A minibinder against an actinomycete DNA repair methyltransferase

A histidine stands at the end of a surface helix, its ring able both to stack against other side chains and to form hydrogen bonds. Around it lie small hydrophobic residues and several acidic ones. This site belongs to the target, a methylated-DNA–[protein]-cysteine S-methyltransferase from Actinomycetota. All structures and outcomes here come from computer prediction, and none from a laboratory measurement.

The target sequence is: MRVTRHPYQVEGWGVGELWLGDGRVVLAHDAPAPTPLRTPRGTPGAPTDTLAPELSRERDGFFEDLVQRLHRYFAGVPVSFAEVELDNAGTTPFQHAVADVLRHVPWGEVVTYGELAELAGYPRAARAAGTFCARNRFSLFLPCHRVVGAVGIGGYGSLGVAYKRRLLDLERHAAR

The 63-residue starting binder is: QKLSEKERKEAEKKIKKLAKAFAKFEKRGNPRLVRRIMEYLLSQLPPEFRELFLKVFEEAKKR

A model of the two together, with the target as the first chain:
């Protein structure tokens, strides 16, 4: 599988990065965050012209579509990524089931970890659902920011609770 | 290929359990969430399991 890395910039949020396989599947997505050590896309001398000289323009369209949707997302426009193919989003039957449910939790909606596990068919597995969310490589594509604790917001990986709240506030504002 | 009788019975058990879980969530008053996830789930099921799911889902909503 040929892997390409695509940084993108969102004003007010920072730099995110998409990792694509064969121009058709998402391998990973880092949501935009302040990253002063990372250079913007379009740096002079960047190997963009050499990264995918063989790729068709239809594959370039896949990246452009995803980034356009990401820009719309951060502008507060409801978008869905539920149809986007994710590479190895889960390796066990439990993880596959949780990922399938999670990708379909709509903009502006939330579930608890217990509810996520129950909808996935594993009603006693709330802690395992939390671990799945903590290891999520596909920010926004698997919308784990929409999964909360029964009594509190819960965590959000290295980006932290403040980032999660910012995403939820963004979705509450647009949903109303 | 065709599922064995054991595999079919196991799949039916899982489908019934899921349908009851979805009915429970619809009763909590979030029909958009339930509808969205159900549409995806049903699109992934063979017709016979889809029919079973819907039958159990409707029955569970009535209690």
């Amino acid at each position: 599988m040929r892997v390409t890395r695509h940084p993108y910039q969102v004003e007010g949020w920072g730099v995110g990065e998409l990792w694509l396989g064969d121009g058709r599947v998402v391998l990973a997505h880092d949501a935009p965050a302040p990253t002063p050590l990372r250079t913007p896309r379009g740096t002079p001398g960047a190997p963009t012209d050499t990264l995918a000289p063989e790729l068709s323009r239809e594959r370039d369209g896949f990246f452009e579509d995803l980034v356009q949707r990401l820009h719309r997302y951060f502008a507060g426009v409801p978008v869905s990524f539920a149809e986007v193919e994710l590479d190895n989003a889960g390796t066990t039957p439990f993880q596959h089931a949780v990922a399938d449910v999670l990708r379909h939790v709509p903009w502006g909606e939330v579930v608890t970890y217990g509810e996520l596990a129950e909808l996935a068919g594993y009603p006693r597995a709330a802690r395992a659902a939390g671990t799945f969310c903590a290891r999520n490589r596909f920010s926004l594509f698997l919308p784990c920011h929409r999964v909360v604790g029964a009594v509190g917001i819960g965590g959000y990986g290295s980006l932290g609770v403040a980032y999660k709240r910012r995403l939820l506030d963004l979705e509450r504002h647009a949903a109303r | 290929q065709k599922l064995s009788e054991k595999e079919r019975k196991e799949a039916e058990k899982k489908i019934k359990k899921l349908a009851k879980a979805f009915a429970k969530f619809e009763k909590r008053g979030n029909p958009r969430l339930v509808r969205r996830i159900m549409e995806y789930l049903l699109s992934q099921l063979p017709p016979e399991f889809r029919e079973l799911f819907l039958k159990v889902f409707e029955e569970a909503k009535k209690r």

At the outset, the binder's first helix lays Phe22 and Phe25 against target Leu119, with Phe25 also reaching Glu115 and Glu118. Its second helix brings Leu33 to target Val111 and Tyr40 to the histidine, His104. Each round alters the best design so far, called the incumbent, and is judged against it.

Round 1 puts arginine in place of Lys24, in the binder's first helix. The change is predicted to be harmless but no improvement. The lysine has no stable partner, and the arginine, with the same charge, only grazes target Glu118. The starting design remains the incumbent.

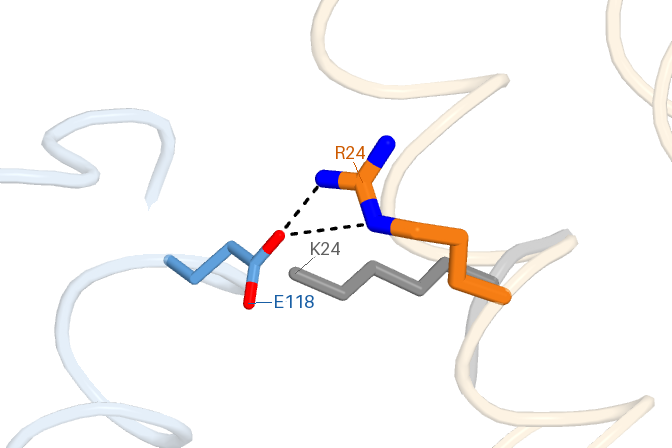
Arginine in place of Lys24 near target Glu118, with the old side chain gray, the new one orange and target residues blue. These views use one predicted model apiece and draw its polar contacts as dashes; the text follows the consensus of the predictions, so the two can differ.

Round 2 tries lysine in place of Arg32, in the second helix, and the predicted effect is neutral. Neither side chain holds on to the target. Elsewhere, binder Lys14 forms a salt bridge with target Asp100 and binder Lys17 meets target Tyr122, without net benefit. The change is not kept.

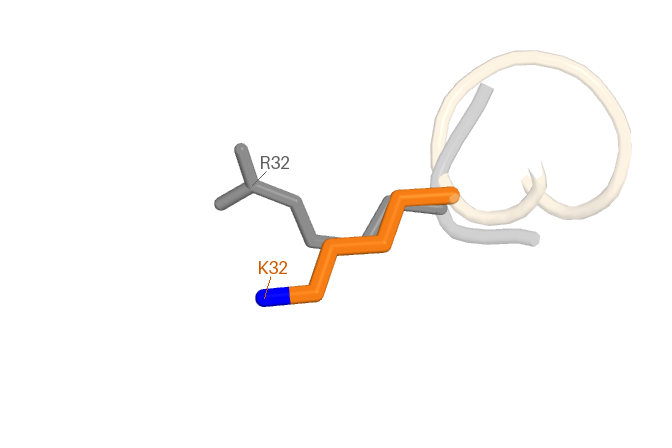
Lysine in place of Arg32, with no target residue close enough to draw.

In round 3, phenylalanine in place of Leu18 is expected to enhance affinity. From the first helix, the leucine merely brushes target Leu119, whereas the ring settles against target Ala97, Asp100 and Val101. The salt bridge from binder Lys14 to target Asp100 also appears. Better coverage of a largely hydrophobic patch probably explains the gain, and this design becomes the incumbent.

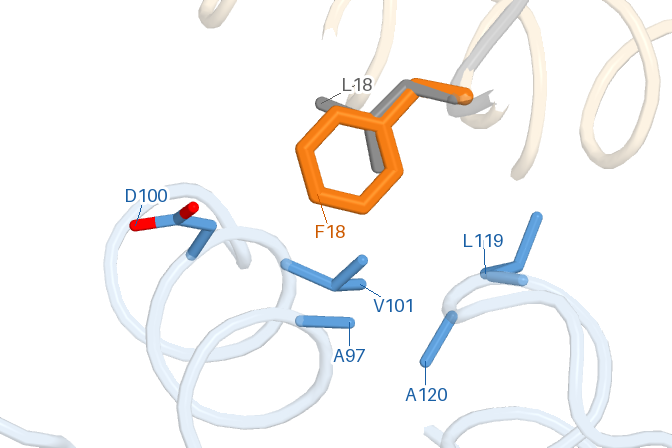
Phenylalanine in place of Leu18, with target Ala97, Asp100, Val101, Leu119 and Ala120.

Round 4 combines leucine in place of Lys14 with leucine in place of Phe25, both in the first helix. The predicted effect is strongly negative, and the model can no longer place the binder reliably. The pair removes the charge facing target Asp100 and the ring lying across target Glu115, Glu118 and Leu119. Either loss could matter, and both changes are dropped.

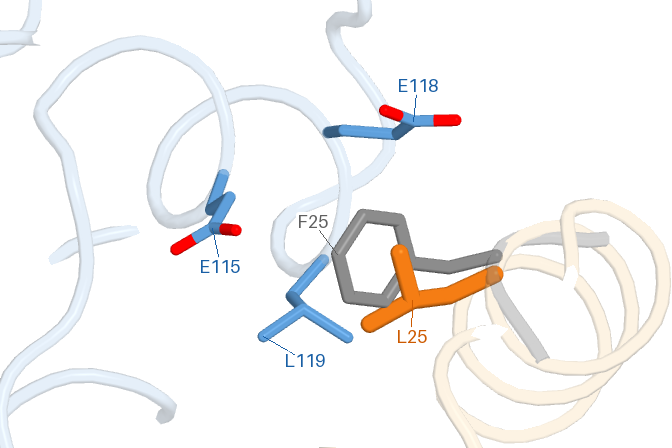
Leucine in place of Phe25, with target Glu115, Glu118 and Leu119.

Glutamine in place of Arg36, in round 5, is predicted to be harmful. This second-helix arginine lies against target Glu109 and forms a salt bridge with it. Glutamine is polar but uncharged, so it cannot replace that attraction, and the variant's position on the target is uncertain. Arg36 stays.

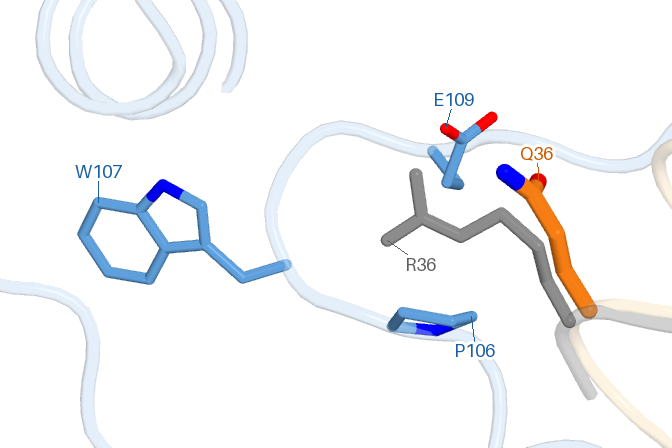
Glutamine in place of Arg36, with target Pro106, Trp107 and Glu109.

Round 6 puts methionine in place of Arg36, which is expected to reduce affinity. Methionine still rests on target Glu109, and binder Arg28 gains a contact with target Glu118, but the salt bridge is gone. Together with the glutamine result, this suggests that position 36 needs its charge as well as its reach. The incumbent stands.

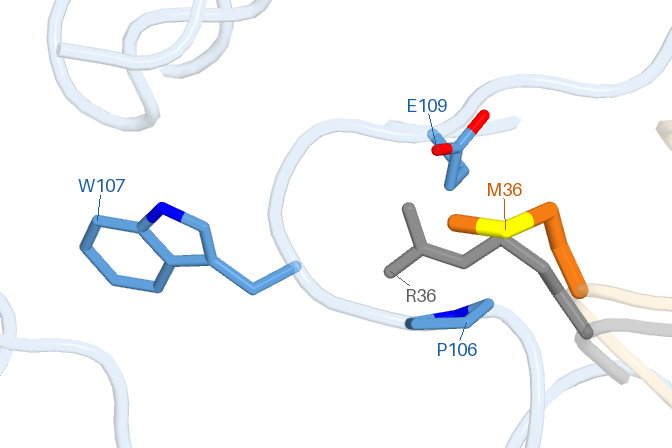
Methionine in place of Arg36, with target Pro106, Trp107 and Glu109.

Round 7 tests isoleucine in place of Phe22, in the first helix, and is predicted to be very harmful. The phenylalanine leans on target Leu119, while the variant has no dependable placement. Both side chains are hydrophobic, so the ring's length or flat shape is probably what counts. Phe22 is retained.

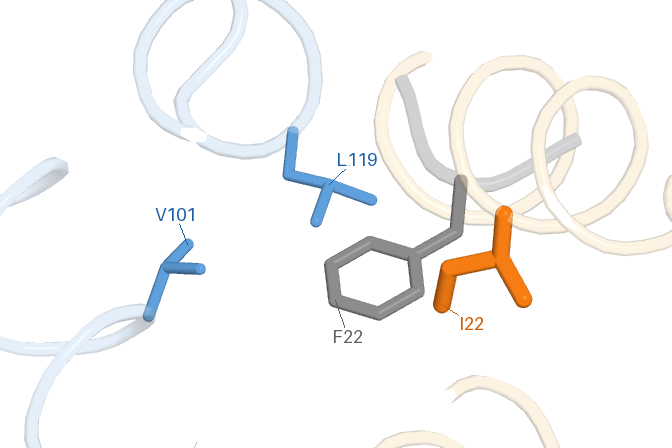
Isoleucine in place of Phe22, with target Val101 and Leu119.

Round 8 brings leucine in place of Lys17, in the first helix, and histidine in place of Leu41, in the second. Together they are expected to reduce affinity sharply. In the incumbent, Lys17 hydrogen-bonds to target Tyr122 and Leu41 sits against target His104. Leucine cannot make that bond, and histidine turns a greasy contact polar, but with no trustworthy model of the complex the cause stays open. Neither is kept.

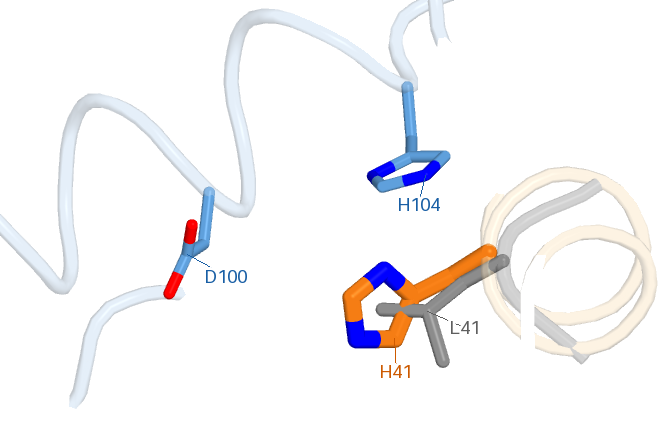
Histidine in place of Leu41, with target Asp100 and His104.

For round 9, threonine in place of Lys14 and tyrosine in place of Leu33, the predicted effect is strongly negative. Threonine cannot form the salt bridge to target Asp100, and tyrosine may be too bulky where Leu33 meets target Val111. The model cannot settle on an arrangement, the two effects cannot be separated, and the pair is discarded.

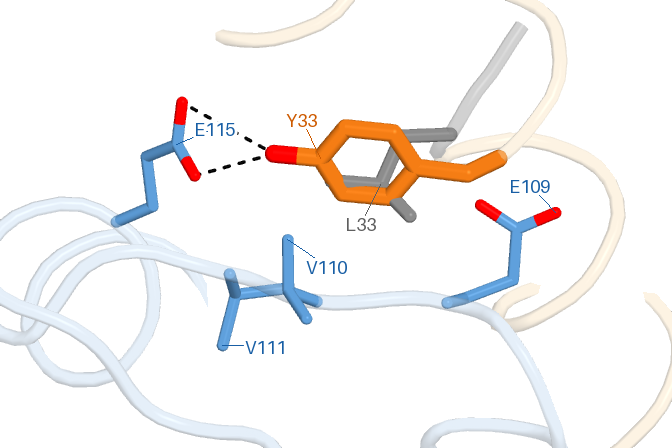
Tyrosine in place of Leu33, with target Glu109, Val110, Val111 and Glu115.

Round 10 pairs histidine in place of Phe22 with tryptophan in place of Arg36, a combination predicted to be harmful. Histidine offers target Leu119 a smaller, more polar ring, and tryptophan offers target Glu109 no positive charge. The binder's placement becomes doubtful. Both positions have already proved sensitive alone, so either could be responsible, and the incumbent is unchanged.

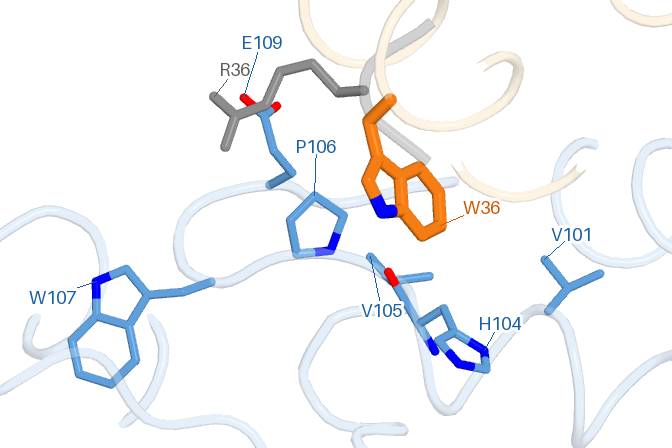
Tryptophan in place of Arg36, with target His104, Pro106, Trp107 and Glu109.

In round 11, asparagine in place of Tyr40, in the second helix, is expected to enhance affinity greatly. The tyrosine hydrogen-bonds to target Ser80 and touches His104 and Pro106. Asparagine stays against target His104 and forms a hydrogen bond with its backbone. Along the first helix, binder Lys17, Phe18 and Ala21 gain contacts with target Gly121, Ala120 and Leu119, respectively. The shorter side chain seems to let the whole binder sit closer. This is the new incumbent.

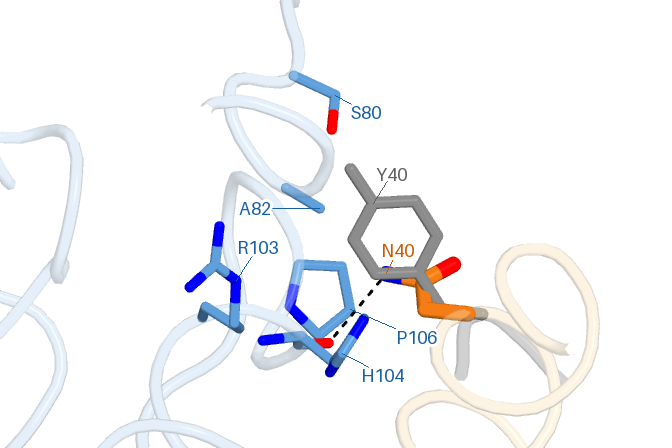
Asparagine in place of Tyr40, with target Ser80, His104 and Pro106.

Round 12 tries isoleucine in place of Phe18, which is predicted to be harmless, with no gain. Isoleucine keeps the contacts with target Ala97, Val101 and Ala120 but gives up Asp100. Binder Lys14 now lies along target His96 and Asp100, and binder Lys17 bonds to the backbone of target Gly121, perhaps in compensation. This patch apparently does not require a ring, though the incumbent keeps Phe18.

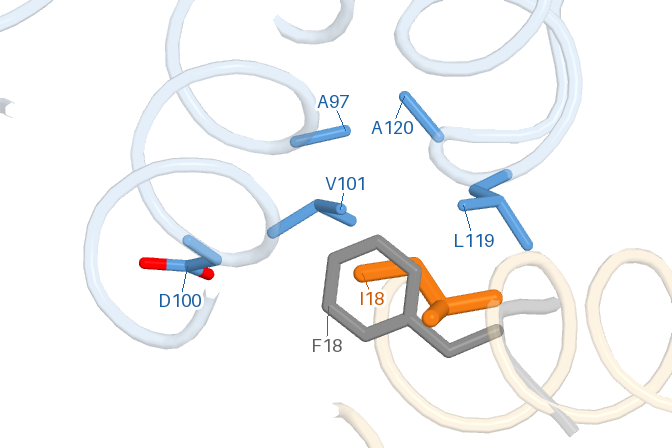
Isoleucine in place of Phe18, with target Ala97, Asp100, Val101 and Ala120.

Round 13 makes four changes: valine in place of Lys17, leucine in place of Phe18, isoleucine in place of Arg28 and tyrosine in place of Leu33. The predicted effect is strongly negative, and no reliable complex emerges. The set shortens the side chain reaching target Gly121 and Tyr122, undoes round 3, removes a salt bridge to target Glu118 and adds bulk beside target Val111. No single change can be blamed, and all are dropped.

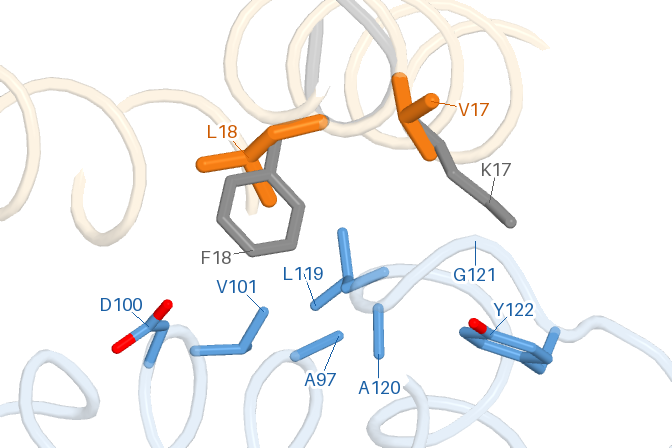
Leucine in place of Phe18 and valine in place of Lys17, with target Ala97, Val101, Gly121 and Tyr122.

Round 14 introduces methionine in place of Phe18, histidine in place of Ala21, tyrosine in place of Arg28 and arginine in place of Gln44. The set is expected to reduce affinity severely, and it leaves the binding arrangement unresolved. The ring over target Ala97 and Val101 goes, as does the salt bridge to target Glu118, and a large side chain arrives where alanine meets target Leu119. Gln44, in the second helix, only skims target Ala82, Glu83 and His104 in the incumbent. The effects are entangled, and none of the changes is kept.

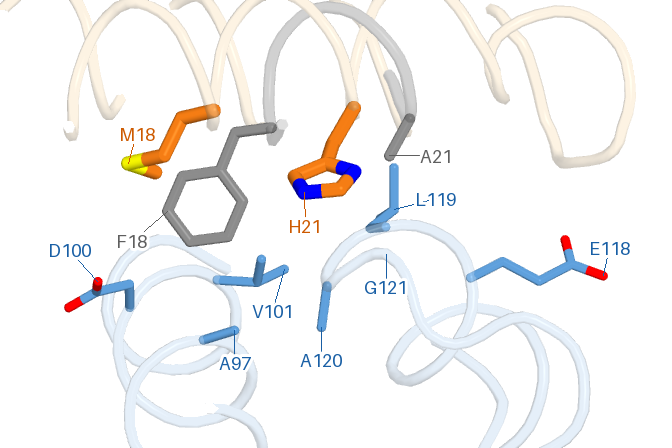
Methionine in place of Phe18 and histidine in place of Ala21, with target Ala97, Val101, Glu118 and Leu119.

Lysine in place of Ala21, alone in round 15, is predicted to be very harmful. The alanine's methyl group sits directly against target Leu119, and the lysine variant cannot be docked with any certainty. There is probably too little room here for a long, charged side chain, and crowding may also have affected the histidine in round 14. Ala21 stays.

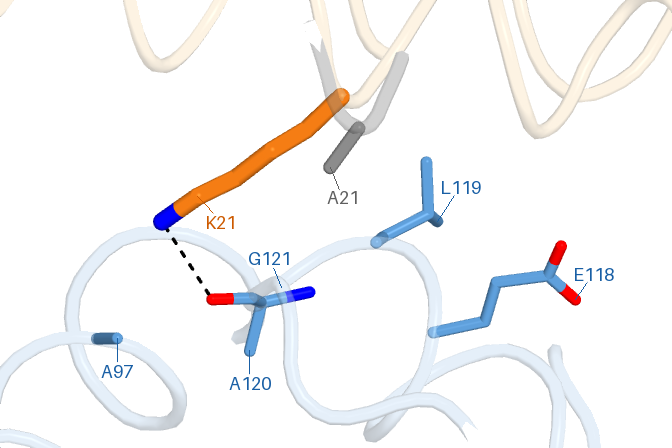
Lysine in place of Ala21, with target Glu118, Leu119 and Ala120.

Round 16 puts arginine in place of Lys17 and isoleucine in place of Phe18, and the predicted effect is positive. Arginine keeps the lysine's contacts with target Gly121 and Tyr122 and adds a hydrogen bond to the Gly121 backbone. Isoleucine covers target Ala97 and Val101 while leaving Asp100 and Ala120, and binder Lys14 settles along target His96, Ala97 and Asp100. Since isoleucine alone makes no difference in round 12, the gain probably comes from arginine or from the pairing. Both enter the incumbent.

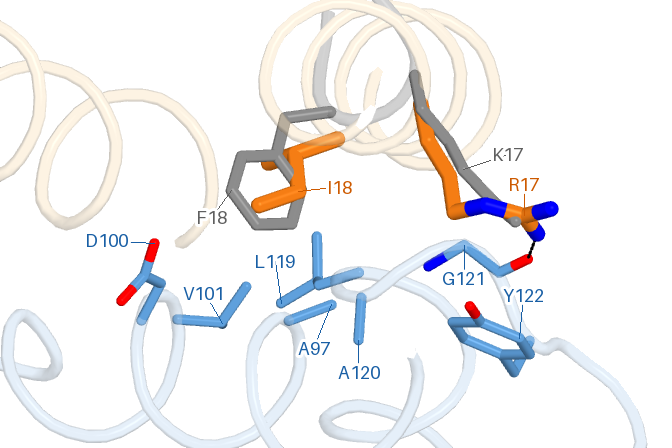
Arginine in place of Lys17 and isoleucine in place of Phe18, with target Ala97, Val101, Gly121 and Tyr122.

Round 17 tests serine in place of Arg17, tyrosine in place of Phe22, lysine in place of Arg32 and phenylalanine in place of Leu41. This is expected to reduce affinity greatly. Serine loses target Gly121 and Tyr122 and only grazes Pro123, while tyrosine keeps target Leu119 but loses Val101. Lysine fails to hold the salt bridge that Arg32 by now makes with target Glu109, and phenylalanine leaves target His104. The binder shifts, pulling its Lys14 off the target helix. New contacts with target Glu118 and Gly121 evidently do not compensate, and the set is rejected.

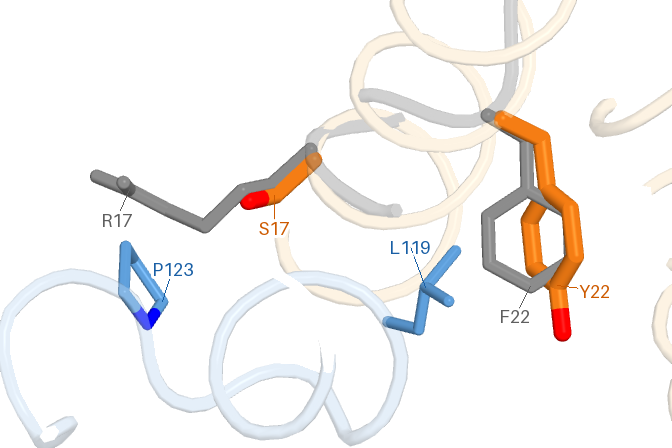
Serine in place of Arg17 and tyrosine in place of Phe22, with target Leu119 and Pro123.

Round 18 combines isoleucine in place of Lys14, leucine in place of Ile15, arginine in place of Asn30 and isoleucine in place of Leu41. The combination is predicted to be helpful. Ile14 gives up the salt bridge to target Asp100 but stays against His96 and Ala97. Position 15 has no lasting target contact either way, and Ile41 meets target His104 as leucine does. In a binder loop, Arg30 forms a salt bridge with target Glu115, where asparagine has no partner. That bridge is a plausible contributor, though no variant isolates it. All four changes are kept. The Asp100 bridge is dispensable here, which hints that losing Phe25 matters more in round 4.

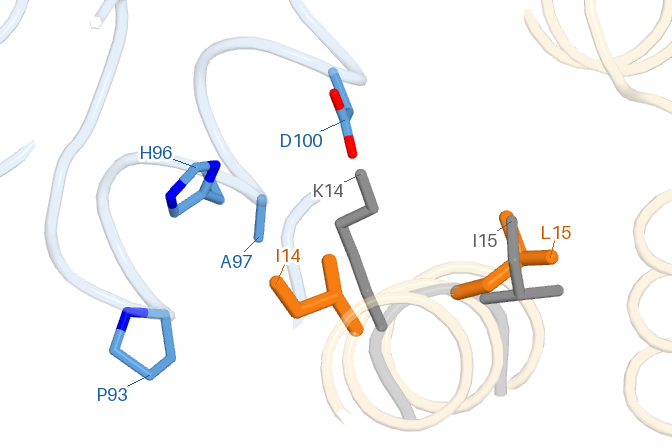
Isoleucine in place of Lys14 and leucine in place of Ile15, with target Pro93, His96, Ala97 and Asp100.

This last incumbent is the best design overall. It has a confidently modelled interface and is expected to bind far more strongly than the starting design.

Its sequence is: QKLSEKERKEAEKILKRIAKAFAKFEKRGRPRLVRRIMENILSQLPPEFRELFLKVFEEAKKR

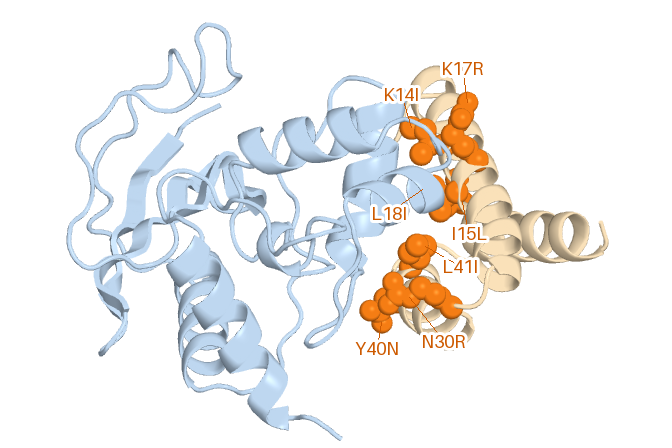
The final complex, with the target pale blue, the binder pale orange and side chains that differ from the start as orange spheres.

Against this target, the predictions favor a hydrophobic face on the binder's first helix. That means isoleucine at 14 over target His96 and Ala97, isoleucine or phenylalanine at 18 over target Ala97 and Val101, and a small alanine at 21 with phenylalanines at 22 and 25 around target Leu119. On the second helix, they favor a short asparagine at 40 that bonds to the backbone of target His104, flanked by aliphatic residues at 37 and 41.

Around this core, the favored design places arginines at 17 for the backbone of target Gly121, at 28 for target Glu118, at 30 for target Glu115 and at 36 for target Glu109. Only the last is tested by single substitutions. The predictions argue most clearly against an uncharged residue at 36, a long side chain at 21, loss of the ring at 22 and a bulky tyrosine at 40. Tyrosine at 33 and removal of Phe25 or Arg28 also call for caution, although that evidence comes only from combined changes.